User: The target is ribosomal protein L38e from Heterotrichida, possibly just one domain of it, and the binder is a nanobody.

Target sequence: MQWWVYNNIPMPKEIKDVRMFIQKCRPENNSQKALAKHVTIKKIGKMTKFKLRCSQYLYTMVVDDAEKAEKIKKSLPPSLNKKEV

Starting nanobody: EVQLVESGGGVVQPGGSLRLSCVASRIPSSILVGAWYRQTPGNQRDWLATIYASGSTEYADSVKGRFTVSRDNAKNTVYLQMNSLRPEDTALYYCRDLFGDYWGQGTLVTVSS

A model of the two together, with the target as the first chain:
Amino acid sequence: MQWWVYNNIPMPKEIKDVRMFIQKCRPENNSQKALAKHVTIKKIGKMTKFKLRCSQYLYTMVVDDAEKAEKIKKSLPPSLNKKEV
Amino acid sequence: EVQLVESGGGVVQPGGSLRLSCVASRIPSSILVGAWYRQTPGNQRDWLATIYASGSTEYADSVKGRFTVSRDNAKNTVYLQMNSLRPEDTALYYCRDLFGDYWGQGTLVTVSS
Repeated sequence: MQWWVYNNIPMPKEIKDVRMFIQKCRPENNSQKALAKHVTIKKIGKMTKFKLRCSQYLYTMVVDDAEKAEKIKKSLPPSLNKKEV
Repeated sequence: EVQLVESGGGVVQPGGSLRLSCVASRIPSSILVGAWYRQTPGNQRDWLATIYASGSTEYADSVKGRFTVSRDNAKNTVYLQMNSLRPEDTALYYCRDLFGDYWGQGTLVTVSS
């Protein structure tokens, strides 16, 4: 257990599983702490970083395949606010 | 880990219609990026259509306007509705999960008089 989690300081959580990330983005996730607010998409070299801001959580996912990143972008809910930087 | 099972293939006359089904297991279809491909003997599998988890769809030019991909998440199923079928649509049809690169076993569609 990380020290900052133990002291109730929230840390960004990296998600490696694409399906888990997409599930966190969906509105059927009814937890108020996990309610998806917006996603930021940033291309960093050959990688794409997705940052999902929920009510009380920040989730991140790094994707090293541009075609996979495009499939992920097309899979995000239409209602979710998306910002490409 | 994802398992896909296609069904609904059969023999149909030109101009006819068929609906193919792809039942997913071990993952909800609501987060599946499902794609349909077809294959004739001696050839590579040709992409036909994709449905993204958002519900957005894409089609190959060769089937646009005749084929429709859809999803019923209550049944955990992705569909391919095929209308105005032609003899050249005869092929083994596959469902594919584009995130995990999993394939179904295929279902045979024969279009002939």

Where do they meet?

Advisor: The site combines helical target residues, including Val18, Arg19, Ile22, Lys71, Ile72, Lys74 and Ser75, with loops around Arg26 and Pro77. All structures and effects on binding here are computed predictions, not measurements. Numbering is sequential along each chain, with no antibody scheme.

Initially, the binder's CDR3 rests Phe99 against target Val18, Lys71 and Ile72, while CDR2 lies along Lys74 and Ser75. Binder Glu58 and Asp97 form salt bridges with target Lys74 and Arg19, respectively. Each step mutates the baseline, the best binder so far.

User: What does p.Ser30Glu + p.Asp97Trp do?

Advisor: The model finds it less likely to bind, so the baseline stays. Ser30 in CDR1 only grazes target Arg26, whereas Asp97 pairs with Arg19. Tryptophan cannot supply that charge, a possible cause, but no reliable pose emerges.

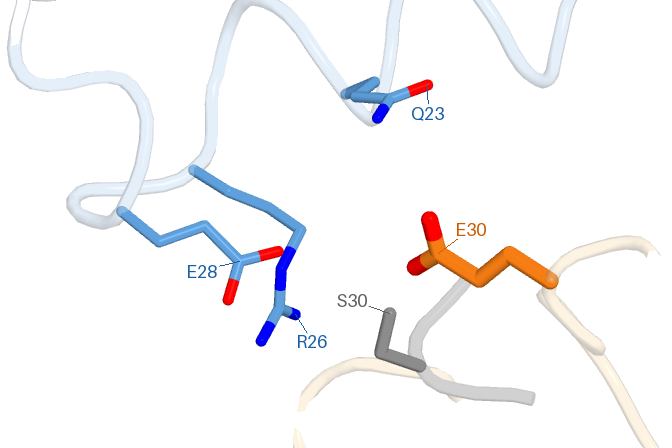
Binder p.Ser30Glu overlaid on the earlier pose, with the old side chain gray, the new one orange, and target Gln23, Arg26 and Glu28 blue. These views use one predicted model apiece and draw its polar contacts as dashes; the description keeps to bonds found in a majority of the models.

User: And p.Ser29Tyr + p.Ser54Asp?

Advisor: This is more likely to bind, by the model, and becomes the baseline. Tyr29 lies against target Arg26, where serine had no stable partner. Asp54 in CDR2 contacts Lys74 and bonds to it backbone to backbone. The binder shifts: its Val33 meets Ser75, Glu58 switches from Lys74 to Lys71, and Asp97 leaves Arg19. Either mutation could be responsible.

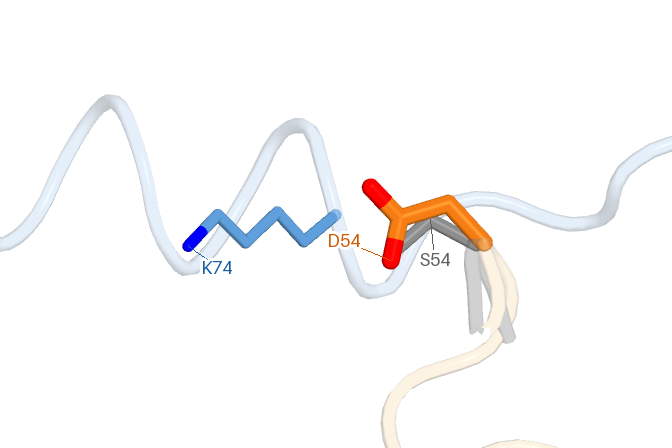
Binder p.Ser54Asp beside target Lys74, with the old binder overlaid on the new pose.

User: What about p.Ser56Ala + p.Gly100Lys?

Advisor: Binding becomes far less likely in the model. Beforehand, Ser56 and Gly100 merely brush target Lys74 and Gln23, respectively, and the variant has no dependable pose, so contacts explain little. Lysine may be unwelcome near this positively charged surface.

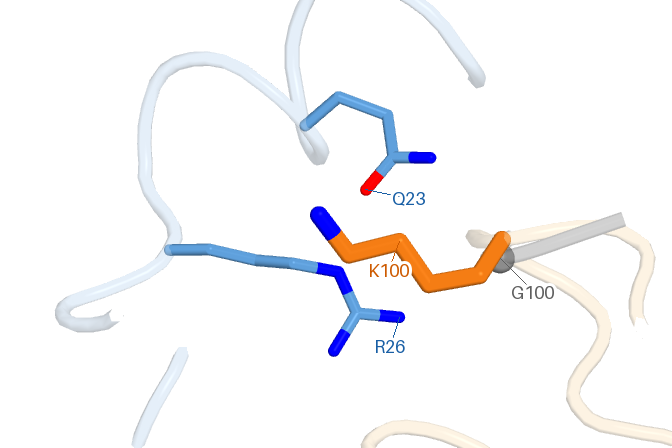
Binder p.Gly100Lys on the earlier pose, near target Gln23 and Arg26.

User: How does p.Leu32Phe + p.Asp54Ser fare?

Advisor: It is predicted to be much less likely to bind. Leu32 sits against target Arg26 and Pro77, but Phe32 meets Val18, Arg19, Ile22 and Ser75 in a shifted pose. Ser54 still bonds to the Lys74 backbone and the original salt bridges return, yet binder Val33 and Ala53 lose hold of Ser75. That lost fit may outweigh the bridges.

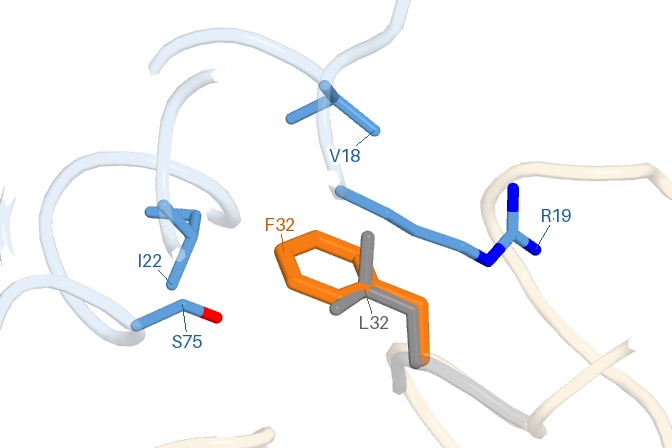
Binder p.Leu32Phe with target Val18, Arg19, Ile22 and Ser75, the old binder overlaid on the new pose.

User: What happens with p.Tyr52Phe + p.Phe99His?

Advisor: The model makes binding far less likely and cannot place the variant reliably. In the baseline, Tyr52 leans on target Lys74, and Phe99 on Val18, Arg19, Ile22 and Ser75. Smaller, more polar histidine may suit that partly hydrophobic patch poorly, though the lost tyrosine hydroxyl could also matter.

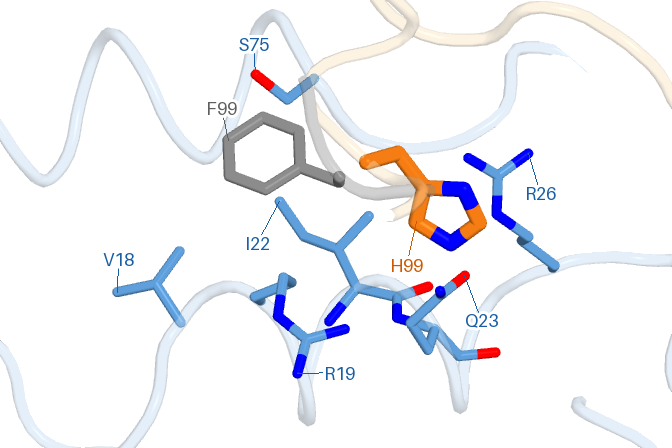
Binder p.Phe99His on the earlier pose, facing target Val18, Arg19, Ile22 and Ser75.

User: And p.Glu58Tyr + p.Asp97Pro?

Advisor: This pair is far less likely to bind, by the model. Glu58 and Asp97 currently form salt bridges with target Lys71 and Arg26. Both charges disappear, and proline may distort CDR3, although there is no trustworthy pose to check.

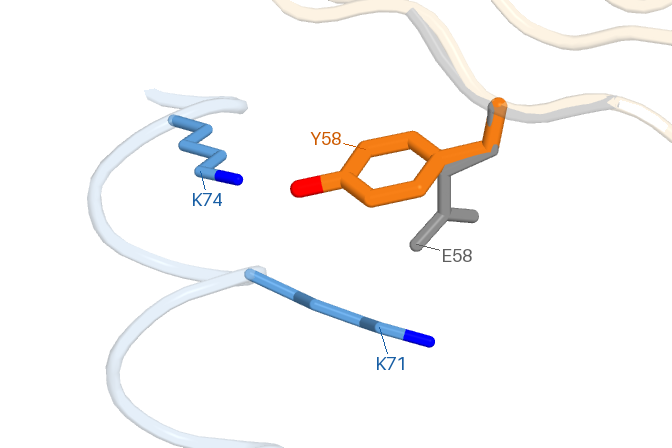
Binder p.Glu58Tyr on the earlier pose, near target Lys71 and Lys74.

User: What comes of p.Leu32Met + p.Val33Glu?

Advisor: The predicted chance of binding drops sharply. Leu32 normally touches target Arg26 and Pro77, and Val33 touches Ser75; the variant's placement is uncertain. Burying glutamate's charge beside Ser75 could be costly, as could methionine's flexibility.

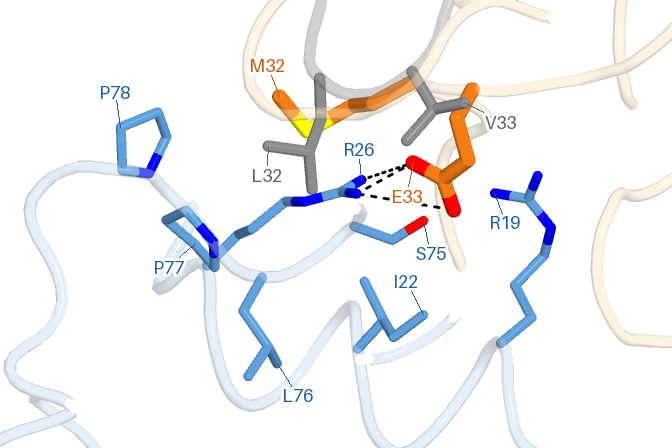
Binder p.Leu32Met + p.Val33Glu with target Ile22, Arg26, Ser75 and Pro77.

User: How about p.Ser30Gln + p.Tyr52Val?

Advisor: By the model, it is much less likely to bind, with no settled pose. Ser30 bonds to target Arg26 through its backbone, which glutamine could also do. Valine's short reach may matter more, since Tyr52 extends to Lys74, but the effects are not separated.

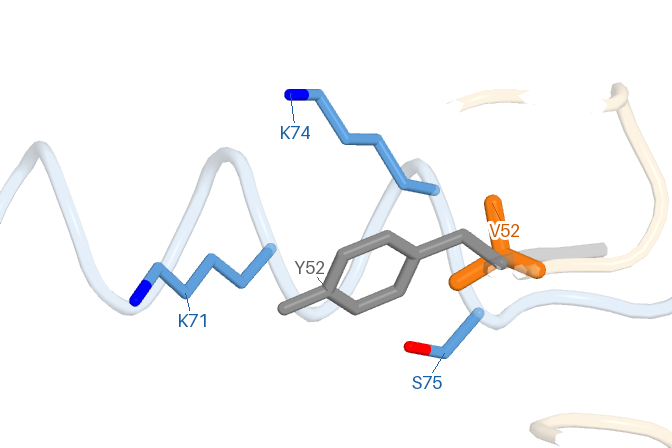
Binder p.Tyr52Val on the earlier pose, beside target Lys71, Lys74 and Ser75.

User: What does p.Tyr29Arg + p.Asp54Glu give?

Advisor: A design far less likely to bind, according to the model. Arginine replaces a ring lying on target Arg26 with a like charge, while glutamate lengthens the side chain beside Lys74. Repulsion or crowding is plausible, but no firm pose shows either.

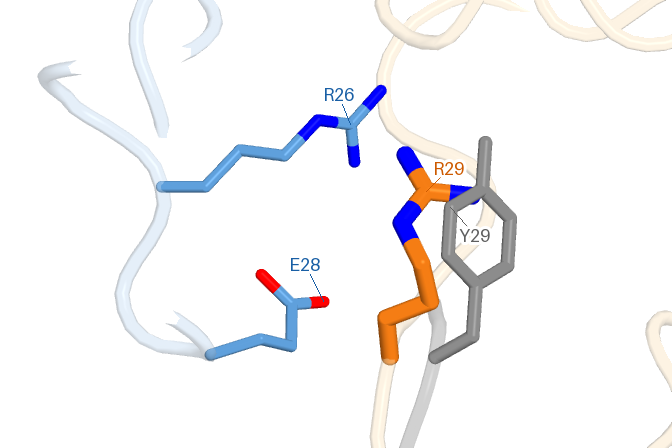
Binder p.Tyr29Arg on the earlier pose, near target Arg26 and Glu28.

User: And p.Leu32Tyr + p.Val33Asn?

Advisor: The model rates this more likely to bind, and both mutations carry forward. Tyr32 keeps leucine's contacts with target Arg26 and Pro77, reaches Pro78 and hydrogen-bonds to Glu28. Asn33 stays against Ser75 and adds a hydrogen bond to its backbone. Adding polar bonds while preserving packing probably explains the joint gain.

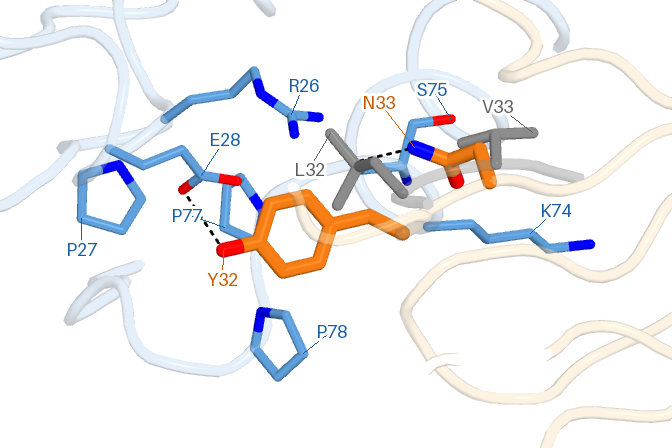
Binder p.Leu32Tyr + p.Val33Asn with target Arg26, Glu28, Ser75, Pro77 and Pro78.

User: What about p.Tyr29Phe + p.Tyr52Phe?

Advisor: Binding is far less likely in the prediction, and the pose is unresolved. The tyrosines rest on target Arg26 and Lys74, and only their hydroxyls are removed. At least one hydroxyl seems to matter, though the contacts do not reveal why.

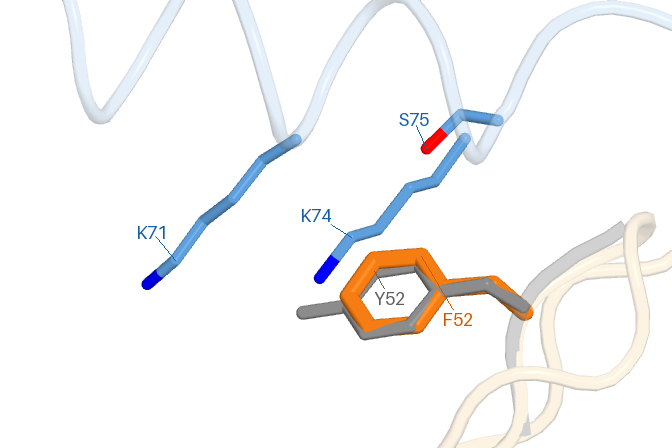
Binder p.Tyr52Phe beside target Lys71, Lys74 and Ser75.

User: How does p.Tyr29Thr + p.Gly100Pro do?

Advisor: It comes out less likely to bind in the model. Thr29 loses tyrosine's contact with target Arg26, while Pro100, like glycine, only skims the surface. The pose moves, bringing binder Ile31 onto Arg26 and Pro77 but costing Tyr32 its Arg26 contact and Glu28 bond, apparently a poor exchange.

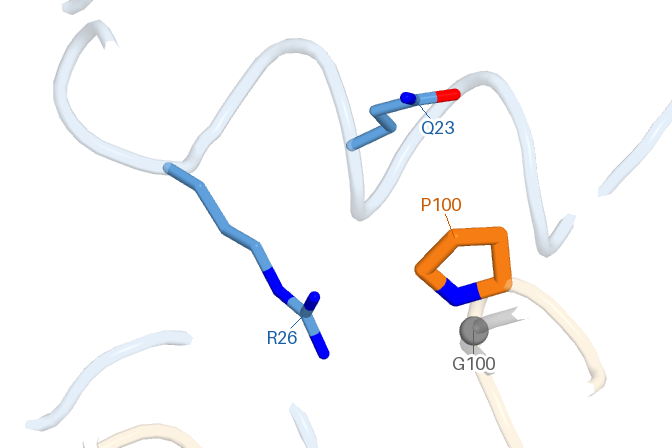
Binder p.Gly100Pro near target Gln23 and Arg26.

User: What follows from p.Asp54Phe + p.Arg96Lys?

Advisor: The modelled likelihood of binding falls. Phe54 abandons the backbone bond with target Lys74 and lies along Ser75 through Pro78. Arg96 sits near the like charge of target Arg19, whereas Lys96 has no lasting contact. Any relief seems outweighed as the binder shifts, pulling Tyr29 and Tyr32 off Arg26.

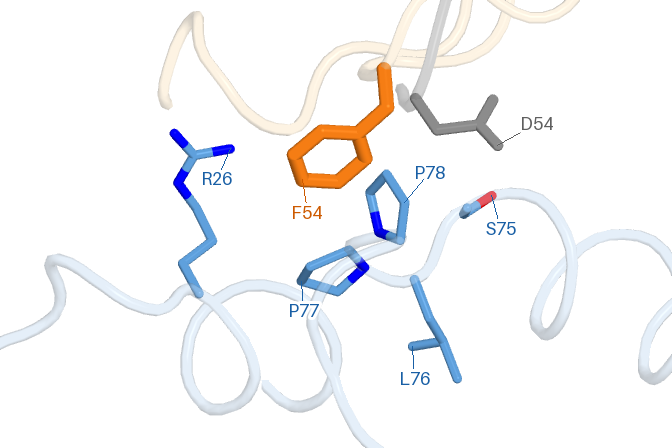
Binder p.Asp54Phe with target Ser75, Leu76, Pro77 and Pro78, the old binder overlaid on the new pose.

User: And p.Tyr29Asp + p.Arg96Gln?

Advisor: This is much less likely to bind, by the model. Despite its opposite charge, Asp29 hardly reaches target Arg26. Gln96 removes the like charge near Arg19 but finds no stable partner. Losing the tyrosine's broad contact with Arg26 is a plausible cause.

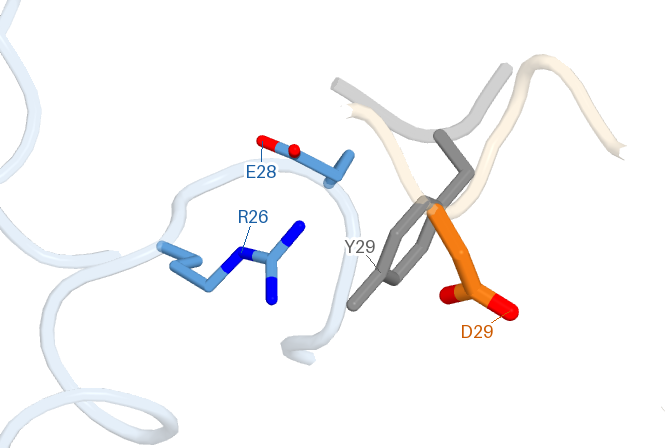
Binder p.Tyr29Asp near target Arg26 and Glu28.

User: What happens with p.Pro28Ile + p.Phe99Trp?

Advisor: Binding becomes more likely in the model, making this the baseline. Binder position 28 only grazes target Glu28 either way. Trp99 retains Val18, Ile22 and Ser75, trades Arg19 and Gln23 for Lys71 and Ile72, and hydrogen-bonds to Ser75. Binder Tyr52 also gains Lys71, and Arg96 is no longer close to Arg19. The Glu58 and Asp97 salt bridges vanish, so the larger ring may more than compensate, though it is not tested alone.

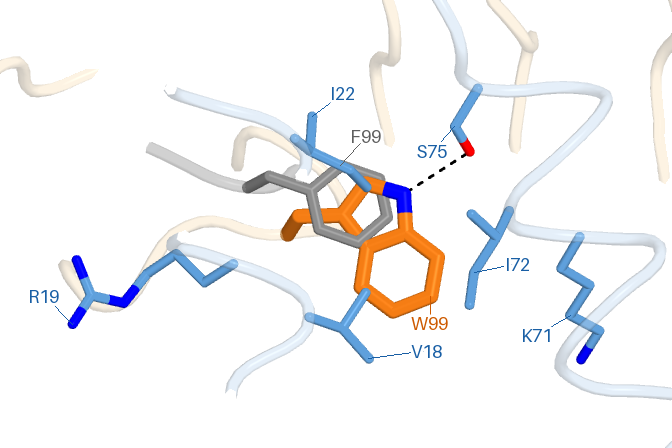
Binder p.Phe99Trp among target Val18, Ile22, Lys71, Ile72 and Ser75.

User: How about p.Ser30Arg + p.Asp101Val?

Advisor: The model judges it more likely to bind, and both mutations join the baseline. Arg30 keeps the backbone bond to target Arg26 but loses serine's bond to Glu28. Val101 still rests on Arg19, without aspartate's salt bridge. These contacts leave the improvement unexplained.

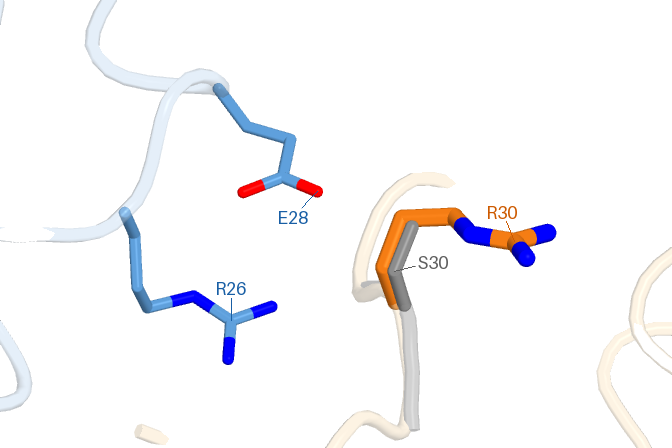
Binder p.Ser30Arg beside target Arg26 and Glu28.

User: And p.Asp54Tyr + p.Trp99Ser?

Advisor: By the model, binding is far less likely, so the baseline stands. Serine cannot cover tryptophan's patch around target Val18, Ile22 and Ile72, and bulky tyrosine might disturb position 54's backbone bond with Lys74. Without a credible pose, both explanations remain inferences.

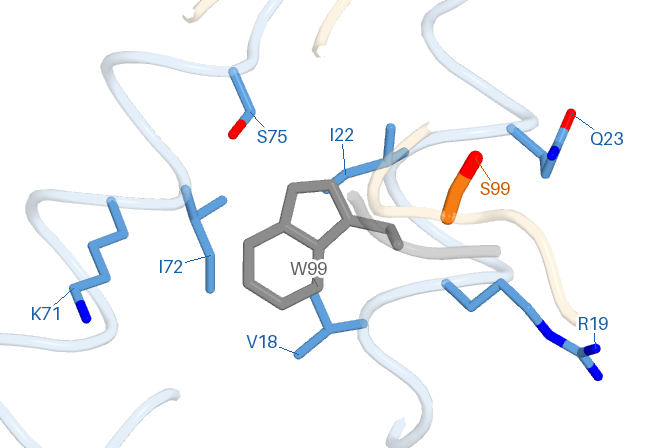
Binder p.Trp99Ser on the earlier pose, facing target Val18, Ile22, Lys71, Ile72 and Ser75.

User: Which design is best overall, and what does this target want?

Advisor: The best carries p.Pro28Ile + p.Ser29Tyr + p.Ser30Arg + p.Leu32Tyr + p.Val33Asn + p.Ser54Asp + p.Phe99Trp + p.Asp101Val. The model finds it far more likely to bind than the start and is confident of its interface.

Its sequence: EVQLVESGGGVVQPGGSLRLSCVASRIIYRIYNGAWYRQTPGNQRDWLATIYADGSTEYADSVKGRFTVSRDNAKNTVYLQMNSLRPEDTALYYCRDLWGVYWGQGTLVTVSS

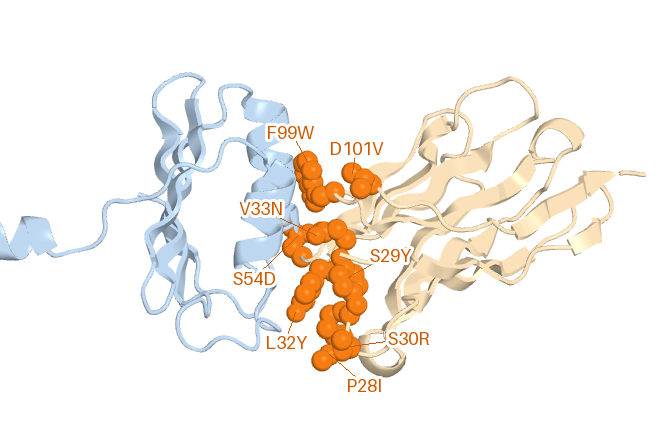
The whole final complex, with the target pale blue, the binder pale orange and side chains changed from the start as orange spheres.

The predictions favor a large aromatic at binder position 99, with tryptophan covering target Val18, Ile22, Lys71 and Ile72 and bonding to Ser75. In CDR1, they favor tyrosines at 29 and 32 against target Arg26, the latter also reaching Glu28 and nearby prolines, and neutral, polar Asn33 at the Ser75 backbone. In CDR2, they favor Tyr52 against target Lys71 and Lys74, with compact Ala53 and Asp54 bonding backbone to backbone with Lys74. Binder Arg30 adds a backbone bond to Arg26, and Val101 rests on Arg19.

Since mutations come in pairs, the warnings are tentative: avoid shrinking binder position 99, replacing Tyr29 or Tyr52, enlarging 54 or 100, or putting an acid at 33. Although the site is rich in positive charge, the predictions favor aromatic packing and hydrogen bonds over preserving salt bridges.